A glutamate on a helix of the target, flanked by leucines on one side and an acidic loop on the other, sat at the center of the binding site. The target was the Acidaminococcus protein ACR (COG1399), or possibly one domain of it.

Target sequence: MIKINVAEIKKQLIGSASYHYELDPEALDLTEDDVSLEGQVVADFTLHNGGELILLDGSLHFSVKGECGRCLKPLVQPLVSTLEERYYPEGTENLPDDAFTYKFDVVDVTDALRESLLLTVPARMLCKPDCKGICPVCGADRNVAPCNCDTRTIDPRLQALEALLEK

The binder was a helical minibinder of 85 residues that faced the site mainly with its first two helices.

Starting sequence: QDFSRLFWRFYRRAAKEGSIRAILRLVSRLKRRLSQDPAFTDEVRDLFENFIRYIRRSLENGDDPEDALAAFYDFILEIIAPMQQ

Backbone model:
């Protein structure tokens, strides 16, 4: 829970304040089901008095642990999320579809940070753009030692069964 | 590709918040993010725009959040297939 009182920012015509957080995943309500992170999430952002709203600008730096989608080798990918969000007082009419709200002069940035992080995580991770993957017949890493195996007819489920039967 | 995982995470968050405003925010942010992906075809864009229009109207009408959440569930089922690679 990252709650920030913006009363002082709101009193000044061009009020703003900058913040730096080094966050464990739990502070953003992130679980292993959401994403596997290495290290902390580093958040650097500014809140601005935008008149009728509070503006959030900044970035998140974090590293995602996973496996290559082709060769299954473990990897860690550093990523950067851009933060550009708008916070309107609760009850404001005609809000933008993607706007956040706040009340009692307290902006809770937790959801904005978490959502921006999750939206940045790639759907599939690759160790390199042209990874050739694991041969389903012999298990060779084709990036290192290409093989001549015929893979045209092997169903992955049948491959697992064949390996068991050949023991 | 794990777009399904992202969609269902956002669905669970919308269900926890229990508001139509939350559904609208989350789907709008999803659309903005996914509009940069090659899988975001004209068909996918139309599905997002139609659903956002529906949810915006539900918000304006003060509809039951549970009905809006059920519609979000159905939207996710509909969008997953066109977005697969």
């Amino acid at each position: 829970m990252i709650k920030i009182n913006v009363a002082e920012i709101k009193k000044q015509l061009i009020g703003s304040a900058s913040y730096h957080y080094e966050l464990d995943p739990e502070a953003l309500d992130l679980t292993e089901d959401d994403v596997s992170l290495e290290g902390q999430v580093v958040a650097d952002f500014t809140l601005h008095n935008g008149g009728e709203l509070i503006l959030l600008d900044g970035s998140l730096h974090f590293s995602v642990k996973g496996e290559c989608g082709r060769c299954l080798k473990p990897l860690v990918q550093p990523l950067v999320s851009t933060l550009e969000e708008r916070y309107y007082p609760e009850g404001t009419e005609n809000l933008p579809d993607d706007a956040f709200t706040y009340k009692f002069d307290v902006v809770d940035v937790t959801d904005a940070l978490r959502e921006s992080l999750l939206l940045t995580v790639p759907a599939r991770m690759l160790c390199k753009p042209d990874c050739k993957g694991i041969c389903p017949v012999c298990g060779a890493d084709r990036n290192v030692a290409p093989c001549n195996c015929d893979t045209r007819t092997i169903d992955p489920r049948l491959q697992a069964l064949e390996a068991l039967l050949e023991k | 590709q794990d777009f399904s995982r992202l969609f269902w995470r956002f669905y669970r968050r919308a269900a926890k918040e229990g508001s139509i405003r939350a559904i609208l925010r989350l789907v709008s942010r999803l659309k903005r993010r996914l509009s940069q992906d090659p899988a975001f075809t004209d068909e996918v864009r139309d599905l997002f725009e139609n659903f956002i229009r529906y949810i915006r109207r539900s918000l304006e009408n003060g509809d039951d959040p549970e009905d809006a959440l059920a519609a979000f569930y159905d939207f996710i089922l509909e969008i997953i297939a066109p977005m697969q690679q």

All structures and outcomes described here were computed, not measured. Each trial was compared with the parent sequence, meaning the best design up to that point.

Trial 1 altered the binder by Phe10Leu, Lys16His and Arg25Gln. In helix 1, Phe10 had rested on the target's Glu115, Leu118 and Leu119, and Lys16 had paired with Asp29. In helix 2, Arg25 had lain along target residues Asp97 to Phe100 and formed a salt bridge with Glu115. The predicted grip loosened greatly, and the substitutions were dropped. Leu10 reached only Leu119, His16 hardly met Asp29, and Gln25 just hydrogen-bonded to the Ala99 backbone. Lost salt bridges and thinner packing probably both contributed.

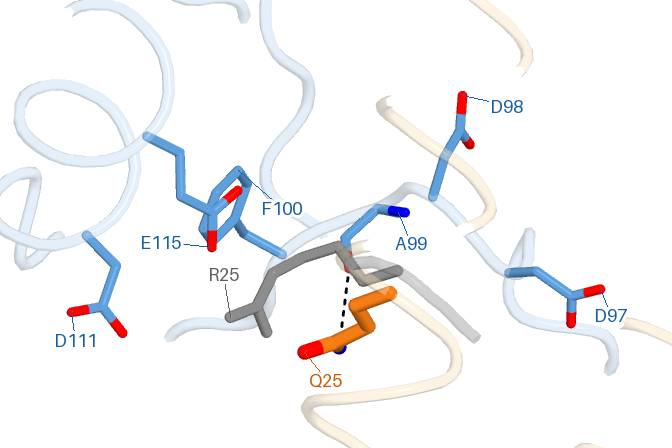
Arg25Gln is shown with the old side chain gray, the new one orange, and target residues including Ala99, Phe100 and Glu115 blue. Throughout, dashed lines are the polar contacts of just the one model drawn; a bond that most other predictions lack is treated as absent in the text.

Trial 2 made Gln1Met at the binder's tip, where glutamine had grazed target Ala123 and Arg124. Computed binding was essentially unaltered, so Gln1 stayed. Methionine found no lasting contact, suggesting that this position mattered little.

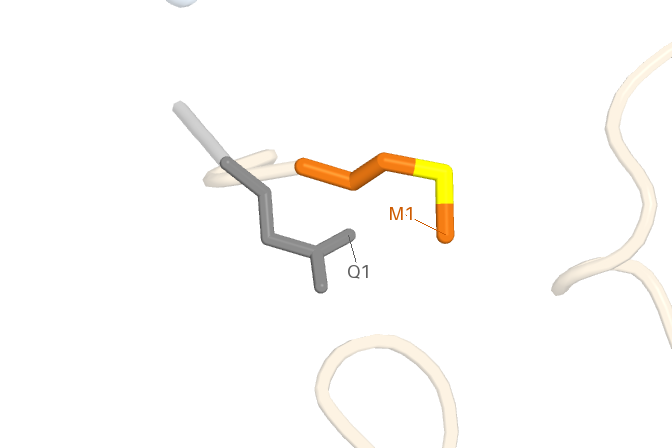
Gln1Met is shown with no target residue near enough to draw.

Trial 3 introduced Arg33Ile in helix 2, where arginine had leaned on target Leu119 and hydrogen-bonded to its backbone. The substitution weakened predicted binding and was not kept. Isoleucine still touched Leu119, but its side chain could donate no hydrogen bond, which likely explained the loss.

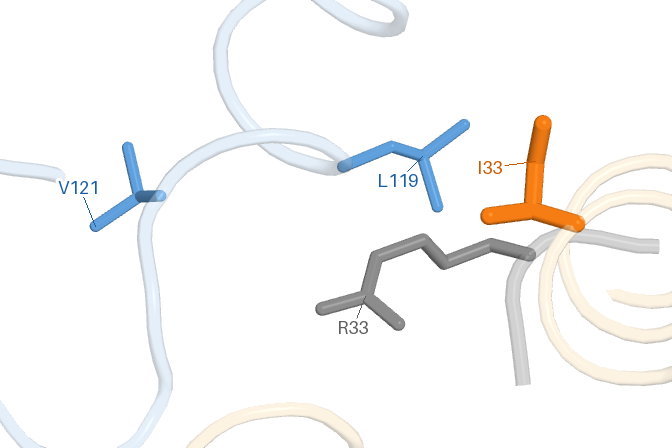
Arg33Ile is shown beside target Leu119 and Val121.

Trial 4 combined Arg5Tyr, Arg21Glu, Arg25Val and Arg56Ile. Arg5 and Arg21 had bonded to the target backbone at Asp33 and Pro96, while Arg25 and Arg56 had paired with Glu115 and Asp97. The variant was predicted to rank far below the parent sequence, which stood. It could not be placed reliably on the target, perhaps because so much positive charge had been withdrawn from an acidic site.

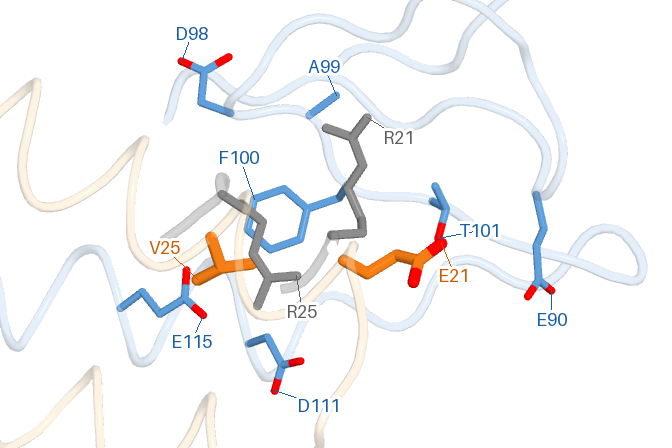
Arg25Val and Arg21Glu are shown with target Glu90, Asp98, Phe100 and Glu115.

Trial 5 brought Lys16Thr, Leu24Trp and Ser28Asn. Lys16 had paired with target Asp29, while Leu24 had touched loop residue Asp97 and Ser28 both Asp97 and Asp98. Modelled binding moved sharply downward, and the set was discarded. No dependable complex emerged, so crowding of the loop by tryptophan and loss of the salt bridge were only possible explanations.

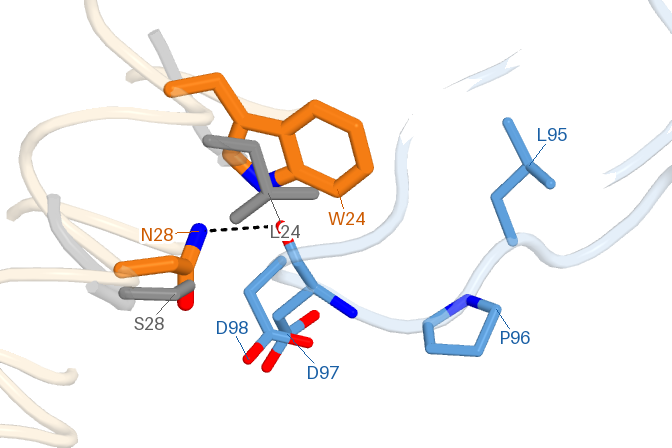
Ser28Asn and Leu24Trp are shown with target residues Leu95 to Asp98.

In trial 6, Arg21Lys replaced a helix 2 arginine that had touched target Leu95 and the Pro96 backbone. The expected grip stayed about as it was, and Arg21 remained. Lysine hydrogen-bonded to target Thr101 instead, apparently an even trade.

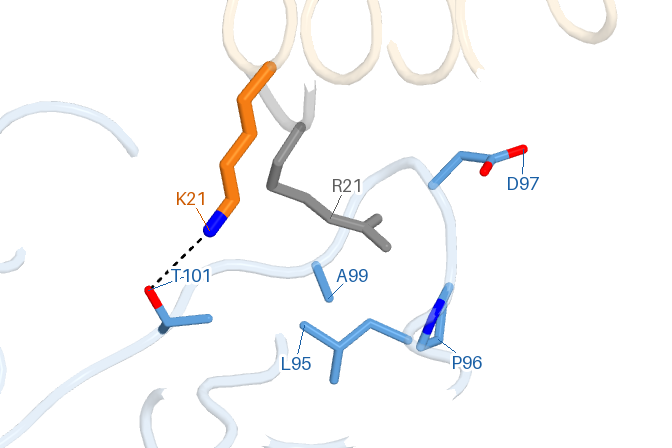
Arg21Lys is shown with target Leu95, Pro96 and Thr101.

Trial 7 tested Arg25Tyr alone, removing the arginine that had spanned the target's acidic loop, Phe100 and Glu115. Far weaker binding was computed, and Arg25 was retained. The variant had no trustworthy placement. A stiff, neutral ring presumably could not stand in for a long cation reaching Glu115, which also fitted the losses in the trials containing glutamine or valine here.

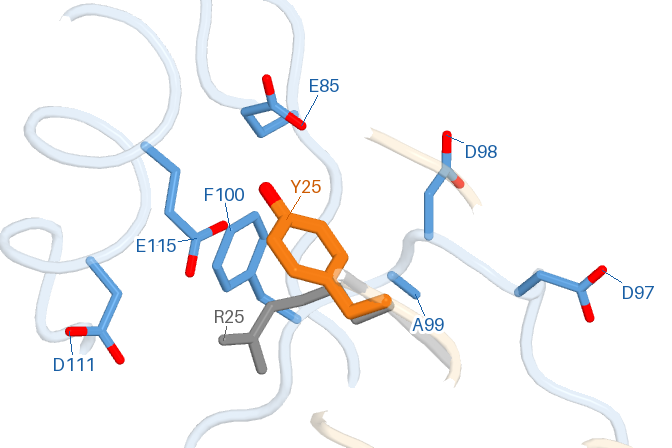
Arg25Tyr is shown with target Asp98, Phe100 and Glu115.

Trial 8 joined Phe3Tyr, Phe10Tyr, Arg29Thr and Arg33Met. Phe3 had touched target Ala123, and Phe10 and Arg33 had both met Leu119. Arg29, in helix 2, had bridged Glu85 and Glu115, bonded to Ser116 and lain against Phe100 and Leu119. The substitutions greatly weakened predicted binding and were abandoned. New contacts were uncertain, but threonine was probably too short and neutral to serve the glutamates, though the other changes could have shared the blame.

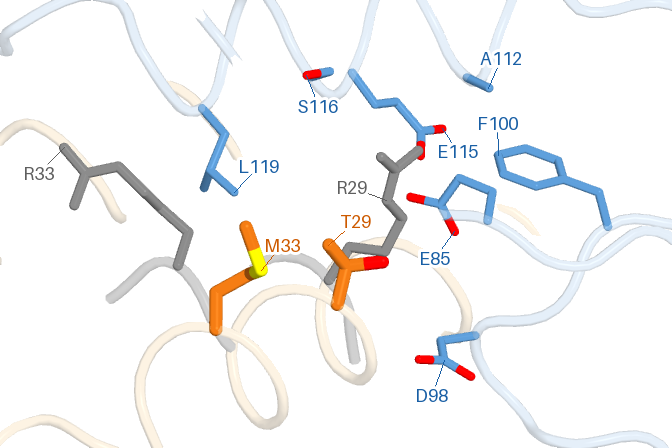
Arg29Thr and Arg33Met are shown with target Glu85, Glu115 and Leu119.

Trial 9 made Arg9Lys in helix 1, where arginine had paired with target Asp34 and touched Leu118. The binder was predicted to rank alongside the parent sequence, so Arg9 stayed. Lysine lay against Asp34 and bonded to its backbone, which may have offset the lost salt bridge.

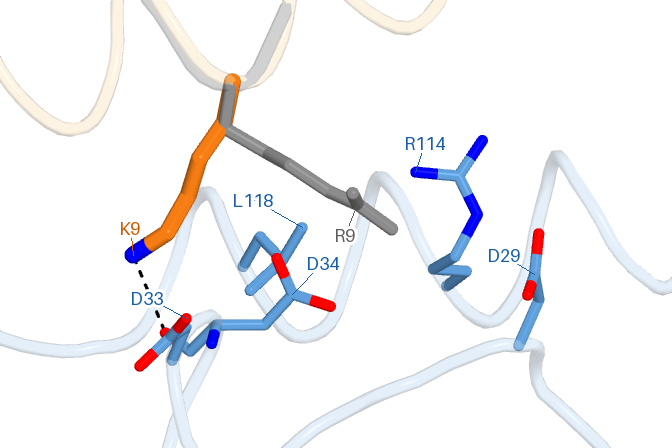
Arg9Lys is shown with target Asp34 and Leu118.

Trial 10 applied Leu6Arg, Arg29Tyr and Arg33Lys. All three old residues had touched target Leu119, and Arg29 had also held Glu85 and Glu115. Modelled binding fell steeply, leaving the parent sequence in place. No reliable arrangement was found. Putting a charge against the leucine while taking one from the glutamates was a plausible cause.

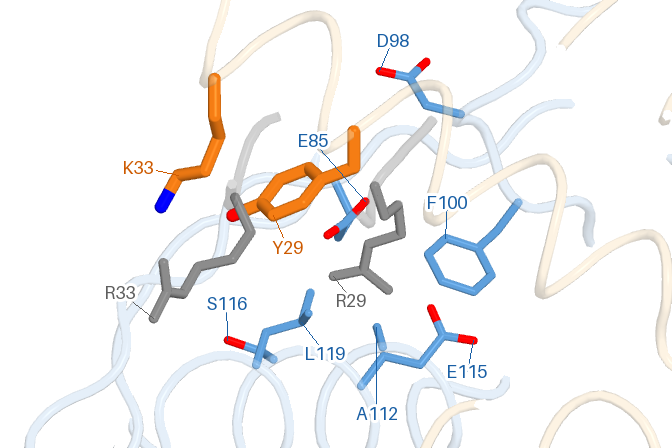
Arg29Tyr and Arg33Lys are shown with target Glu85, Phe100, Glu115 and Leu119.

Trial 11 altered the binder by Arg29Lys alone, at the position between target Glu85 and Glu115. Its predicted grip tightened, and the variant became the parent sequence. Lysine kept the salt bridges and the contact with Leu119 but gave up Phe100 and Ser116. The contacts did not explain the gain, although the comparison with threonine and tyrosine suggested that the charge was worth preserving.

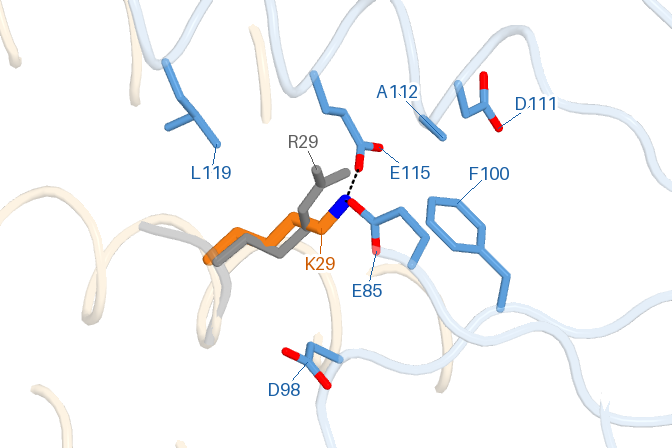
Arg29Lys is shown with target Glu85, Glu115 and Leu119.

Trial 12 changed helix 1 with Asp2Glu, Arg5Ala and Glu17Arg. Asp2 and Arg5 had only brushed target Ala123 and Asp33, respectively, and Glu17 had sat near the like-charged Asp111. Tighter binding was computed, and all three were carried forward. The binder shifted, with Arg17 taking over target Asp29 from Lys16, Ala5 settling on Ala123, and Glu2 still at the margin. Binder Arg9 gained bonds to the backbone of Leu118 and Val121. Exchanging repulsion for attraction likely helped, but no substitution was tested alone.

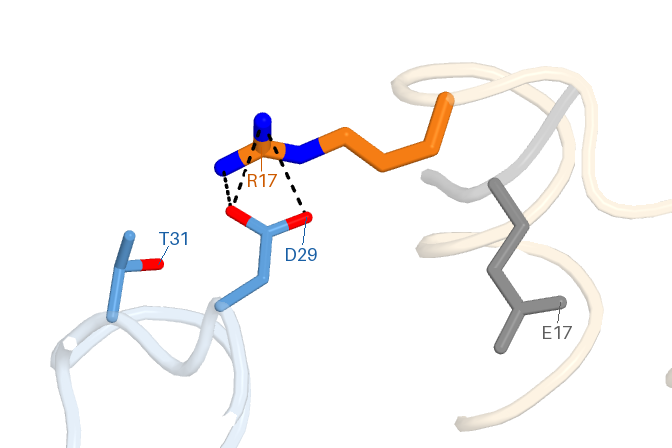
Glu17Arg is shown with target Asp29 and Thr31.

Trial 13 comprised Phe10Met, Arg13Glu, Arg33Lys and Met83Leu. Phe10 had rested on target Glu115 and Leu118, and Arg13 had paired with Asp29 and Asp34 while pressing against the positive Arg114. Arg33 had by now only skimmed Leu119, and Met83, in helix 4, had made no lasting contact. The set strengthened predicted binding and entered the parent sequence. Glu13 formed a salt bridge with Arg114, though near Glu115, while Met10 covered Leu118 and Leu119, Lys33 bonded to the Leu119 backbone, and Leu83 stayed clear. Charge matching at Arg114 and a flexible fit over the leucines may both have contributed.

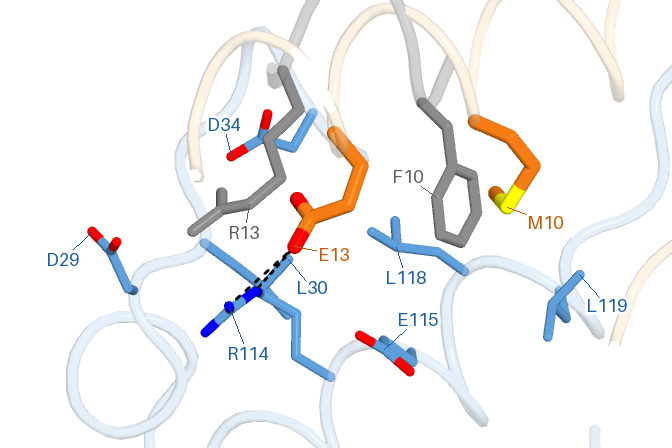
Arg13Glu and Phe10Met are shown with target Arg114, Leu118 and Leu119.

Trial 14 introduced Lys16Tyr, Arg17Asn, Arg25Met and Leu26Arg. Lys16, Arg17 and Arg25 had paired with target Asp34, Asp29 and Glu115, respectively, and Leu26 had touched Glu115. The variant was predicted to rank far below the parent sequence and was set aside. Tyr16 and Asn17 lost steady contact, and Met25 kept only Phe100. Arg26 gained a salt bridge to Glu115, apparently too little to repay those removed.

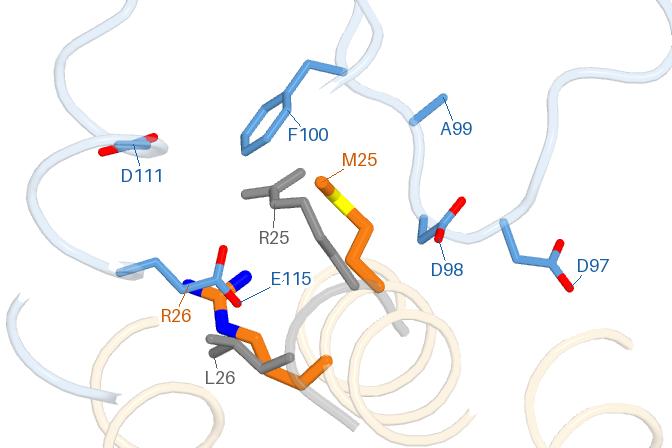
Arg25Met and Leu26Arg are shown with target Asp98, Phe100 and Glu115.

Trial 15 made Glu2Leu, Arg17Glu, Leu24Phe and Ser28Glu. Glu2 had paired with target Arg124 and Arg17 with Asp29, while Leu24 and Ser28 had touched Asp97. Modelled binding moved downward, and the parent sequence stood. Leu2 met Ala123 and Phe24 lay on Asp97 and Asp98, but Glu28 lost contact and Glu17 sat against the acidic Asp111 and Glu115. Renewed repulsion and lost salt bridges probably outweighed the added packing.

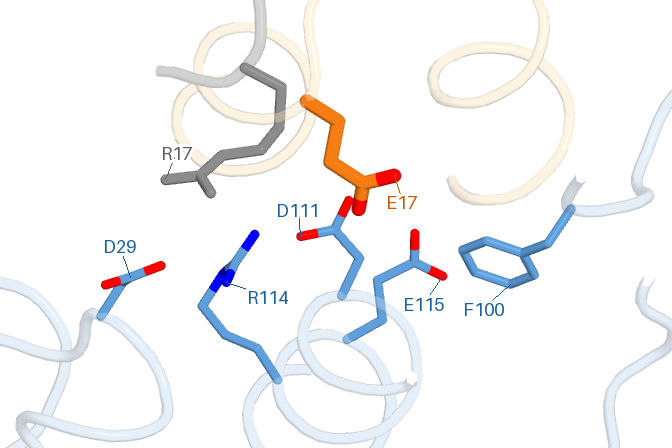
Arg17Glu is shown with target Asp29, Asp111, Arg114 and Glu115.

The best design was therefore that of trial 13, carrying Asp2Glu, Arg5Ala, Phe10Met, Arg13Glu, Glu17Arg, Arg29Lys, Arg33Lys and Met83Leu. It was predicted to bind far better than the starting design, with a confidently modelled interface.

Final sequence: QEFSALFWRMYREAAKRGSIRAILRLVSKLKRKLSQDPAFTDEVRDLFENFIRYIRRSLENGDDPEDALAAFYDFILEIIAPLQQ

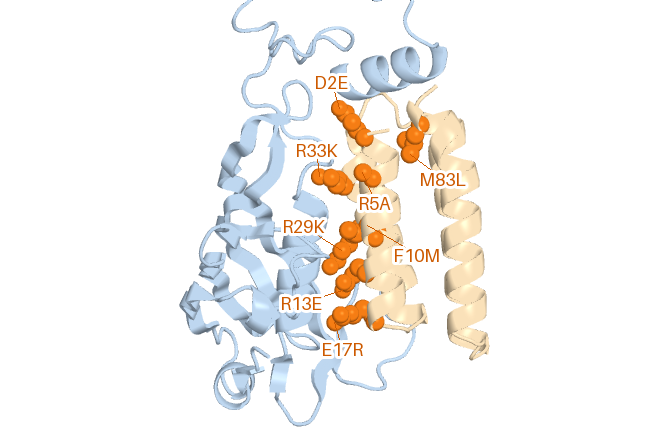
The final complex is shown with the target pale blue, the binder pale orange, and side chains that differ from the start as orange spheres.

Overall, the predictions favored a binder whose helix 2 offered positive charge to the target's Glu115 and Glu85. Single substitutions supported arginine at binder position 25, lysine at 29, and a hydrogen-bond donor at 33 able to reach the Leu119 backbone. On evidence from grouped substitutions, they also favored nonpolar side chains at 6 and 10 over the target's leucines, glutamate at 13 facing Arg114, and basic residues at 16 and 17 facing Asp34 and Asp29. Positions 9 and 21 tolerated lysine, and position 1 methionine. The changes to avoid were those found in designs predicted to bind more weakly: neutral residues at 25 or 29, a nonpolar one at 33, an acid at 17 and, less certainly, a charge at 6 or extra bulk at 24 and 28 against the target's acidic loop.